# Recognition of a DUF3828 protein by a nanobody

The target is a DUF3828 domain-containing protein from Gammaproteobacteria. The site addressed here spans helices, strands and an adjoining loop, and mixes hydrophobic side chains with polar and charged ones.

Target sequence: MKHLIITILLFASVVAKADDSKEIDLLAKPILELFKKGDISNVGSKALANSSISDYISKADLVQTDSQFYGYLNVLGEFYSVELIHQQGIEGTFITRWYVLKYKRQPALISLEFYKAKDKWEVHSINLKLELDDYFEERSKIEIGKLGIKES

Starting nanobody (VHH): DVQLVESGGGLVQPGGSLRLSCAASGFTFSGYLEGWFRQAPGKEREFIGTINVRTGYTWYAVSEKGRFTISRDNSKNTLYLQMNSLRPEDTAVYYCARQKDISQGSGVRYWGQGTLVTVSS

This is the structural model for those sequences.
């Protein structure tokens, strides 16, 4: 009986790691579907609709930022695809996922931030990057750090 | 630090025109979006419109269609708001904002101090 209980507890620890990734996937999926369907007039507000942080953002700011998302994306032409291209953060606490949106005229780069304050992951922010150079520079610094090469 | 300074506000009669300016000073911020906002006494801040600095595309709130024009002089790092056919309900403090990213939730937005526009007979 004691050995069986210990085995179950170890199994639960492994499942908890898998549950974090699965939980984040479930949070991201409905947001990504908005882009796929072209339902982007209030994508920022919809991304945060069930998140605690929305209580700290004025309704006027939510609506104004939604208008900016729409204004930027609406001129990019036909939507083709969305793909996860990078993930980083503090394991168990704060994760950023980067997605490329492929449109006919040009790509768009978004990130979703997720925060686990206690027991539950929530969408913390959705961001549209206006300059792709920031993403590429961030990637280069990470790869240099992994190789132990000092930046001059 | 980046500072945004609005100017060009003042007293104007209904039907008149004003041109507001927003100059940036300090470190160069290569934001893609610059925008104009306003806040009348006792009201929520209202979005007027935005310009993508790199492409020049403009986007306006529906309520301001046709009266206001946003433009930019890249050589002077200055954003403009041309306001025509002004009405008493346009009386407000006008703000410019600069954004590196469009963010909902957490993000960094730089605001100016504002310039007062008063439209009265």
């Amino acid at each position: 009986m004691k050995h069986l209980i210990i085995t179950i507890l170890l199994f639960a620890s492994v499942v908890a790691k898998a549950d974090d990734s699965k939980e984040i996937d479930l949070l991201a999926k409905p947001i990504l579907e908005l882009f796929k369907k072209g339902d982007i007039s209030n994508v920022g507000s919809k991304a945060l609709a069930n998140s605690s942080i929305s209580d700290y953002i004025s309704k006027a700011d939510l609506v104004q930022t939604d208008s900016q998302f729409y204004g930027y994306l609406n001129v990019l032409g036909e939507f083709y695809s969305v793909e996860l291209i990078h993930q980083q953060g503090i394991e168990g606490t704060f994760i950023t996922r980067w997605y490329v949106l492929k449109y006919k005229r040009q790509p768009a780069l978004i990130s979703l931030e997720f925060y686990k304050a206690k027991d539950k992951w929530e969408v913390h922010s959705i961001n549209l990057k206006l300059e792709l150079d920031d993403y590429f520079e961030e990637r280069s610094k990470i790869e240099i750090g992994k190789l132990g090469i000092k930046e001059s | 630090d980046v500072q945004l300074v609005e100017s060009g506000g003042g007293l104007v009669q209904p039907g008149g025109s004003l041109r507001l300016s927003c100059a940036a000073s300090g470190f160069t911020f290569s934001g893609y979006l610059e925008g104009w906002f306003r806040q009348a006494p006792g009201k929520e801040r209202e979005f007027i419109g935005t310009i993508n600095v790199r492409t020049g595309y403009t986007w306006y709130a529906v309520s301001e269609k046709g009266r206001f024009t946003i433009s930019r002089d890249n050589s002077k790092n200055t954003l403009y708001l041309q306001m025509n056919s002004l009405r008493p309900e346009d009386t407000a403090v006008y703000y410019c904002a600069r954004q590196k990213d469009i963010s909902q939730g957490s993000g960094v937005r730089y605001w100016g101090q504002g310039t007062l526009v008063t439209v009265s007979s």

The nanobody meets the site with its three variable loops, CDR1 to CDR3, and part of its framework. Residues are numbered sequentially along each chain, not by an antibody scheme. Each step makes one swap in the incumbent, the best design so far, and is judged against it. All structures are predicted, and every effect comes from comparing computed interfaces rather than from measurement.

## Step 1: I102Q

Binding is evaluated for I102Q, which is predicted to hurt it. In CDR3, Ile102 lies against the target's Gln68, Phe69, Tyr72, Leu128 and Leu130, and its backbone hydrogen-bonds to that of Leu128. The glutamine variant cannot be placed reliably, but a polar amide probably suits this largely hydrophobic patch poorly. Isoleucine stays.

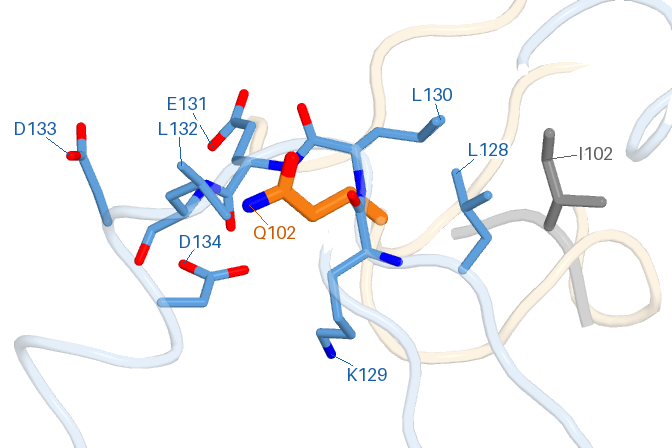
I102Q laid onto the earlier design's pose, with the old side chain gray, the new one orange and target residues Leu128 to Asp134 blue. Only one of the repeated predictions is pictured each time, with dashes for its possible hydrogen bonds; only those that persist from model to model count as bonds in the text.

## Step 2: N52Y

Engineered into the incumbent, N52Y greatly tightens predicted binding. Asn52 of CDR2 only grazes the target's Tyr72. Tyrosine rests against both Tyr72 and Leu130, and hydrogen-bonds to Glu131 and the Leu130 backbone. Its ring and hydroxyl appear to match a spot where nonpolar surface borders polar groups.

CDR3 adjusts too: Asp101 gains a hydrogen bond to the target's Leu130 backbone and Ser103 to Thr65, while Gln104 meets Ile57 and gives up hydrogen bonds to Leu62 and Asp66. N52Y is carried forward.

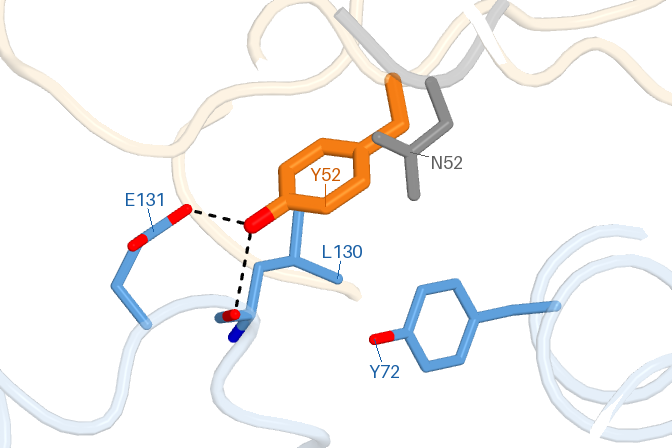
N52Y with target residues Tyr72, Leu130 and Glu131.

## Step 3: G107I

For G107I, predicted binding is steady. Gly107 in CDR3 has no consistent contact with the target, and isoleucine merely brushes the target's Gln64. The added hydrocarbon seems to bury too little surface to matter in this design, and the incumbent stands.

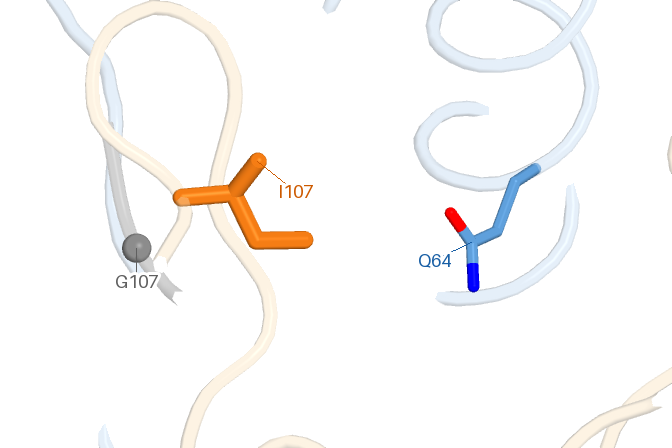
G107I with target residue Gln64.

## Step 4: Q104F

When modelled, Q104F neither helps nor hurts binding. Gln104 of CDR3 sits among the target's Gly44, Leu48, Ile57, Leu62 and Thr65, hydrogen-bonding to Thr65 and the Asp61 backbone. Phenylalanine forfeits those bonds and the Ile57 contact, but adds packing against Asp66, Phe69 and Ile126 and keeps the backbone pairing with Ile126.

Broader packing plausibly offsets the lost polar bonds, although contacts also shift elsewhere. Glutamine is retained.

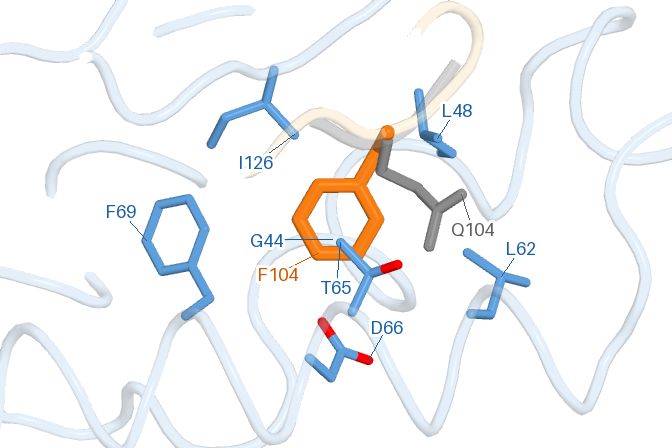
Q104F among target residues including Leu48, Leu62, Thr65, Phe69 and Ile126.

## Step 5: G105V

Built into the incumbent, G105V is expected to leave binding about the same. Gly105 of CDR3 skims the target's Leu48, Ile53, Ile57, His124 and Ser125, yet valine finds no lasting partner among them. Elsewhere, the binder's Ile102 gains contact with Thr65 while Tyr52 loses its packing against Leu130, and Asp101 and Gln104 shed hydrogen bonds. The contacts do not show why this evens out. The swap is not kept.

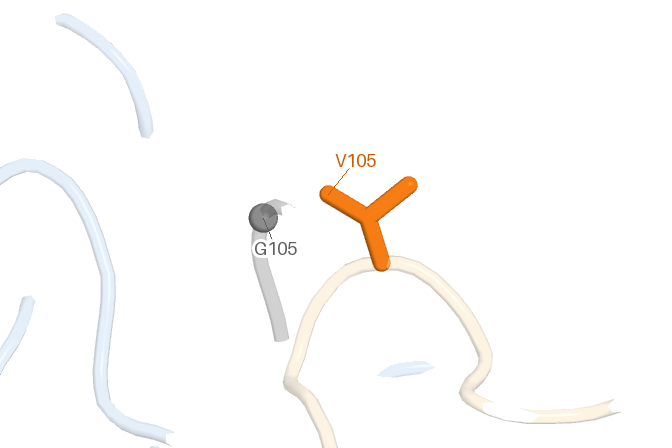
G105V, with the old binder laid onto the new pose and no target residue near enough to draw.

## Step 6: I102F

For I102F, computed binding is far lower. The binder's Ile102 fits against the target's Gln68, Phe69, Tyr72 and Leu130, whereas the phenylalanine variant has no dependable pose. Both side chains are hydrophobic, which suggests that size and shape also matter here. Ile102 remains.

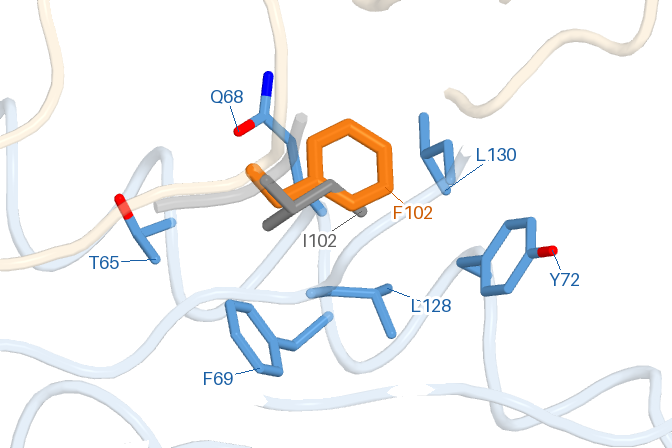
I102F with target residues Thr65, Gln68, Phe69, Tyr72, Leu128 and Leu130.

## Step 7: E34M

Binding is computed for E34M, and the swap helps. Neither glutamate nor methionine at this CDR1 position makes a stable contact with the target, so the contacts do not explain the gain. A neutral, flexible side chain might support the nanobody's own loops better than a carboxylate, but that is conjecture. E34M joins N52Y in the incumbent.

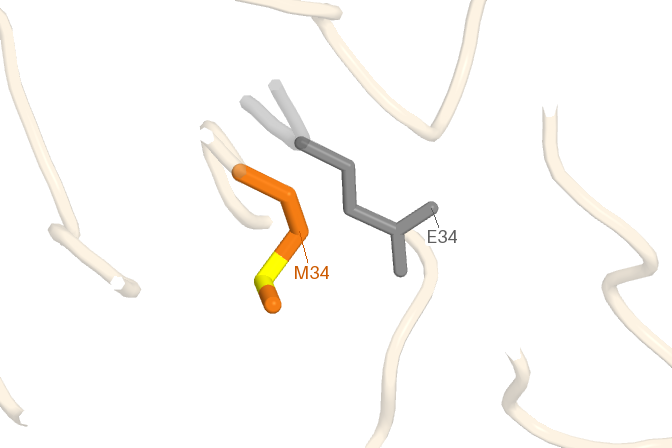
E34M, with no target residue close enough to be shown.

## Step 8: D101H

Introduced into the incumbent, D101H loosens predicted binding. Asp101 of CDR3 forms a salt bridge with the target's Lys129 and a hydrogen bond to the Leu130 backbone. Histidine touches Lys129 and Asp134 but reproduces neither interaction. Mere contact appears to be a poor substitute for a negative charge beside the lysine, and aspartate is kept.

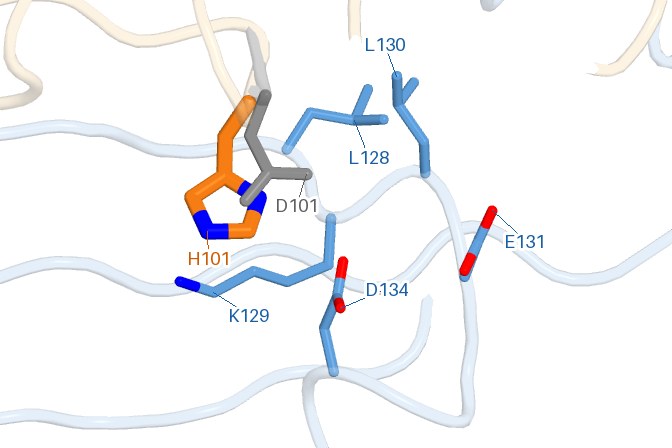
D101H with target residues Leu128 to Glu131 and Asp134.

## Step 9: Q104R

For Q104R, modelled binding is much lower. Arginine preserves the backbone pairing with the target's Ile126 and the contact with Ile57. It loses glutamine's packing against Gly44, Leu48, Leu62 and Thr65, along with the hydrogen bonds to Asp61 and Thr65. Since neutral phenylalanine is tolerated, the likely trouble is housing a long, charged side chain among leucines. The incumbent is unchanged.

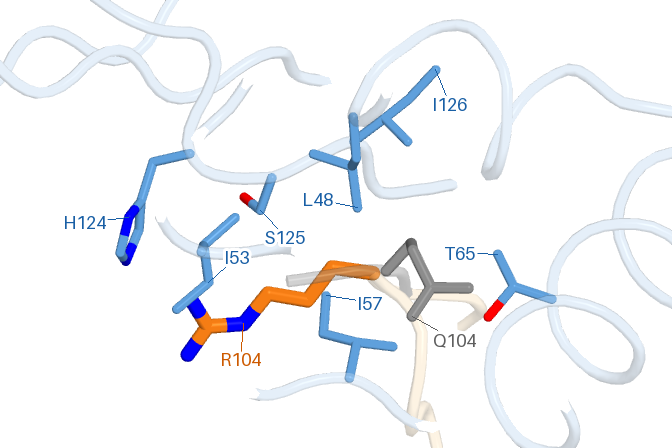
Q104R with target residues including Leu48, Ile57, Thr65 and Ile126.

## Step 10: Q99G

Evaluation of Q99G predicts severe harm to binding. Gln99 in CDR3 hydrogen-bonds to Gln64 and Gln68, about a turn apart on a target helix. The variant's position on the target is uncertain, but glycine has no side chain to span those residues, so an anchor is presumably lost. Gln99 stays.

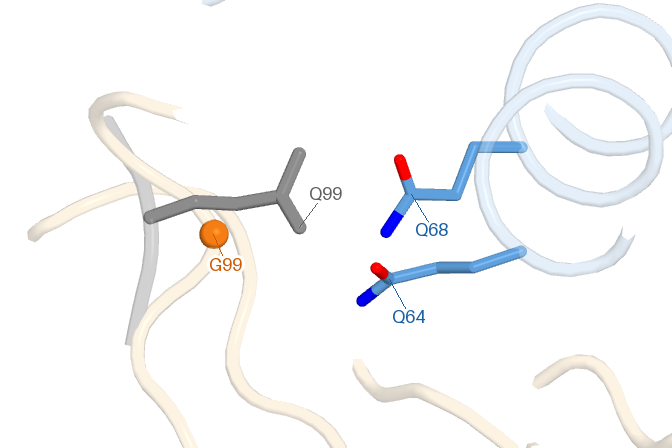
Q99G laid onto the earlier design's pose, with target residues Gln64 and Gln68.

## Step 11: Q99E

Placed in the incumbent, Q99E sharply loosens predicted binding. Again no trustworthy pose emerges. Glutamate has nearly the shape of glutamine, but it is charged and lacks the amide's hydrogen-bond donor. Together with the glycine result, this suggests that the target's Gln64 and Gln68 favor a neutral partner able both to donate and to accept. The swap is set aside.

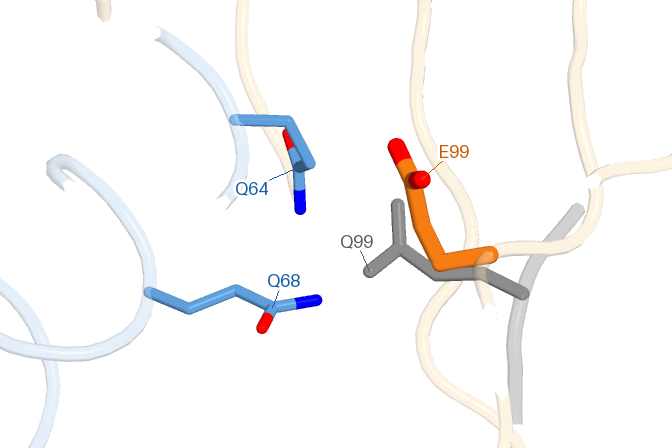
Q99E with target residues Gln64 and Gln68.

## Step 12: G107I

For G107I, now made in a design carrying Met34, predicted binding is higher. Where glycine has no regular partner, isoleucine leans on the target's Asp61, although the binder's Gln104 loses contact with Leu62.

The same swap is neutral in step 3, and the backgrounds differ only by E34M. That change may let CDR3 present the isoleucine more usefully, though the contacts do not reveal how. G107I is carried forward.

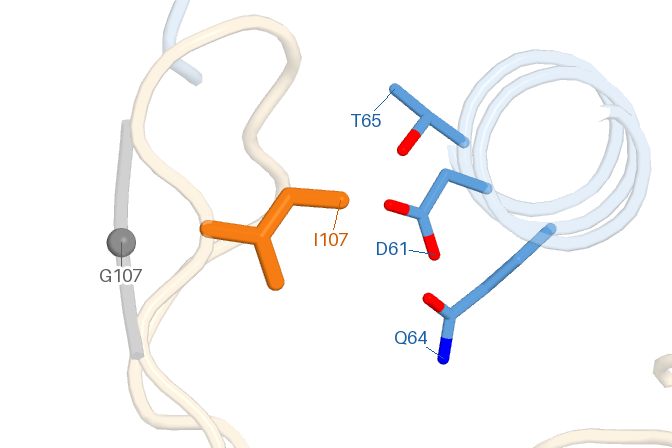
G107I with target residues Asp61, Gln64 and Thr65.

## Step 13: I102W

Binding is modelled for I102W, which hurts it badly. In this incumbent, Ile102 nestles against the target's Gln68, Phe69, Tyr72 and Leu128. The tryptophan variant cannot be positioned with confidence. Its indole is probably too bulky for the space, especially if the backbone is to stay paired with Leu128. Isoleucine is retained.

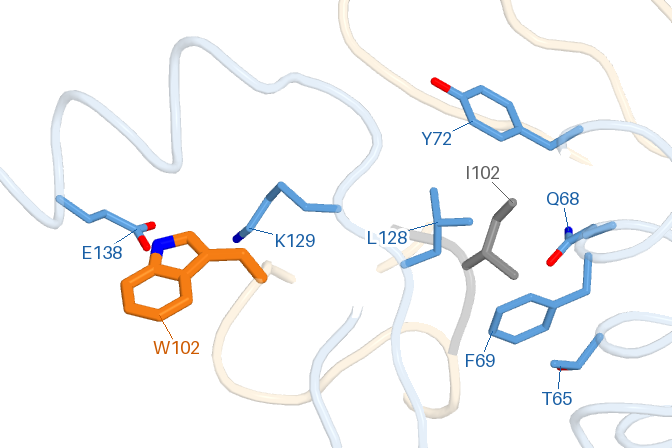
I102W laid onto the earlier design's pose, with target residues including Gln68, Phe69, Tyr72 and Leu128.

## Step 14: I102F

Engineered into the present incumbent, I102F greatly weakens predicted binding, as it does in step 6. This time there is a pose to inspect: phenylalanine keeps all of isoleucine's target partners and adds Leu130. However, the binder's Gln99 loses its hydrogen bond to the target's Gln68, and Ser106 its bond to Asn127. The ring seems to fit only at its neighbors' expense, so touching more residues need not improve an interface. Ile102 stays.

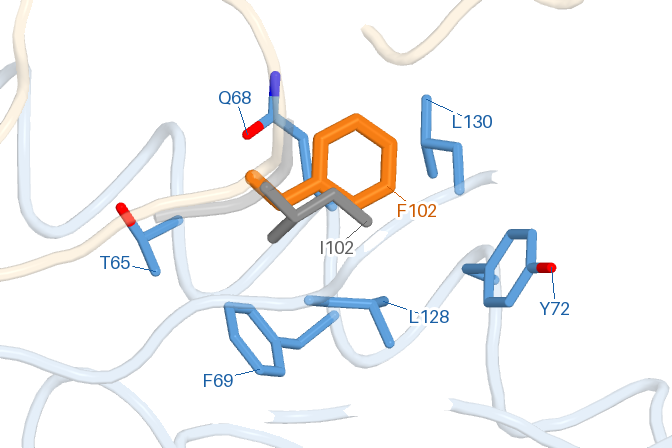
I102F beside target residues Thr65, Gln68, Phe69, Tyr72, Leu128 and Leu130.

## Step 15: G31E

For G31E, computed binding holds steady. Gly31 of CDR1 makes only glancing contact with the target's Glu131, and glutamate brings a negative charge close to the target's Asp134. Any repulsion appears to cost little, perhaps because water screens it. The incumbent keeps glycine.

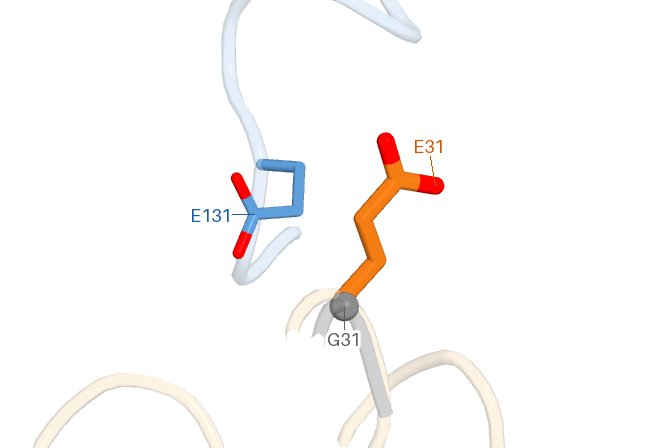
G31E with target residue Glu131.

## Step 16: Q104N

On evaluation, Q104N is predicted to hurt binding greatly. Asparagine offers the same amide on a chain one methylene shorter. It still touches the target's Leu48 and Thr65, but its amide bonds to the backbones of Gly44 and Ile126 instead of to Asp61 and Thr65. Packing against Gly44 and Ile57 disappears, as does the bond from the binder's Ser106 to Asn127.

Given the phenylalanine result, filling this pocket seems to matter more than having an amide. Gln104 remains.

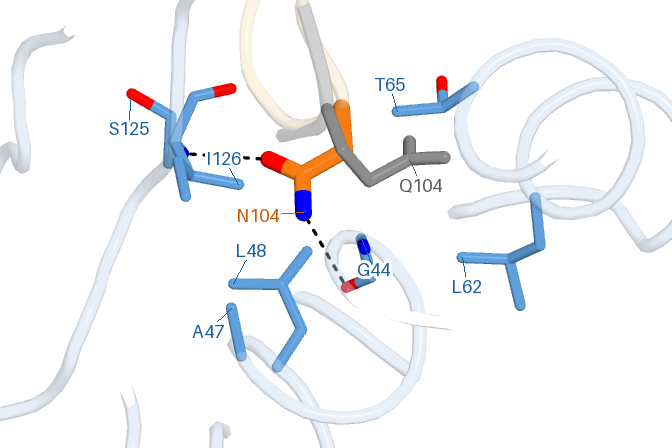
Q104N with target residues including Gly44, Leu48, Thr65 and Ile126.

## Step 17: Y52D

Built into the incumbent, Y52D loosens modelled binding by a wide margin. Tyr52 lies against the target's Tyr72 and Leu130 and hydrogen-bonds to Glu131, whereas aspartate holds no persistent contact. Like the original asparagine it is probably too short, and its charge may be unwelcome near Glu131. New packing by the binder's Phe47 and Gln104 does not compensate, and tyrosine is kept.

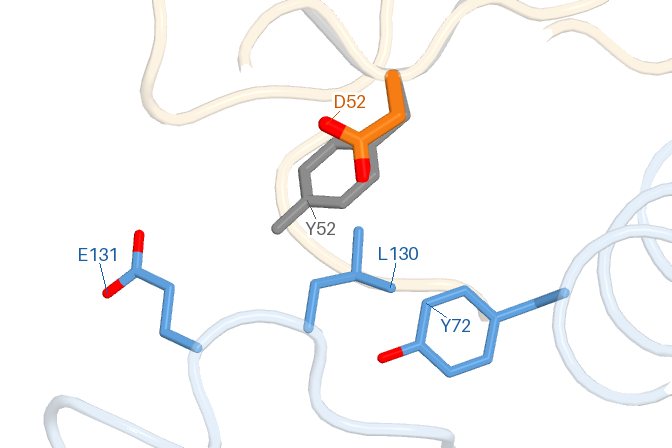
Y52D with target residues Tyr72, Leu130 and Glu131.

## The design with E34M, N52Y and G107I

The best design of the series carries E34M, N52Y and G107I. It is predicted to bind far better than the start, and its interface is modelled with confidence.

Final sequence: DVQLVESGGGLVQPGGSLRLSCAASGFTFSGYLMGWFRQAPGKEREFIGTIYVRTGYTWYAVSEKGRFTISRDNSKNTLYLQMNSLRPEDTAVYYCARQKDISQGSIVRYWGQGTLVTVSS

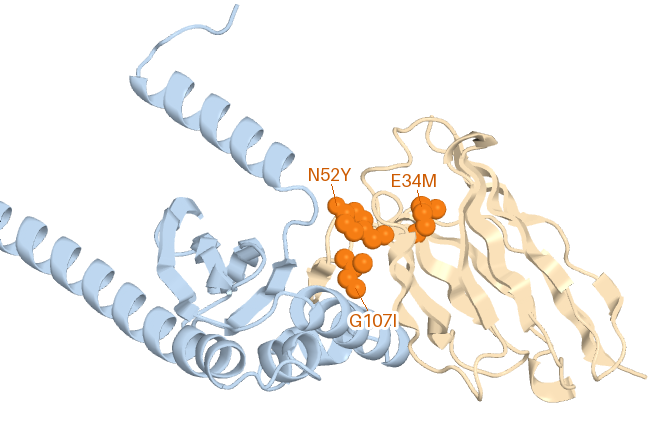
The whole final complex, with the target pale blue, the binder pale orange and the side chains changed by E34M, N52Y and G107I as orange spheres.

## What this target wants from a binder

The predictions favor an interface centered on CDR3, whose backbone pairs with the target strand at Ile126 and Leu128. Binder position 102 does best with isoleucine, compact and hydrophobic against the target's Phe69 and Tyr72. Position 104 calls for a neutral side chain large enough to fill its pocket, either glutamine or phenylalanine. Glutamine at 99 spans the target's Gln64 and Gln68, and aspartate at 101 complements Lys129.

In CDR2, the predictions strongly favor tyrosine at 52, reaching the target's Tyr72, Leu130 and Glu131. Methionine at binder position 34 helps without steady target contact, and isoleucine at 107 helps once that methionine is present. Glutamate at 31 and valine at 105 bring no clear benefit.

The predictions argue against glutamine or bulky aromatics at 102, arginine or the shorter asparagine at 104, glycine or glutamate at 99, histidine at 101, and short polar side chains at 52.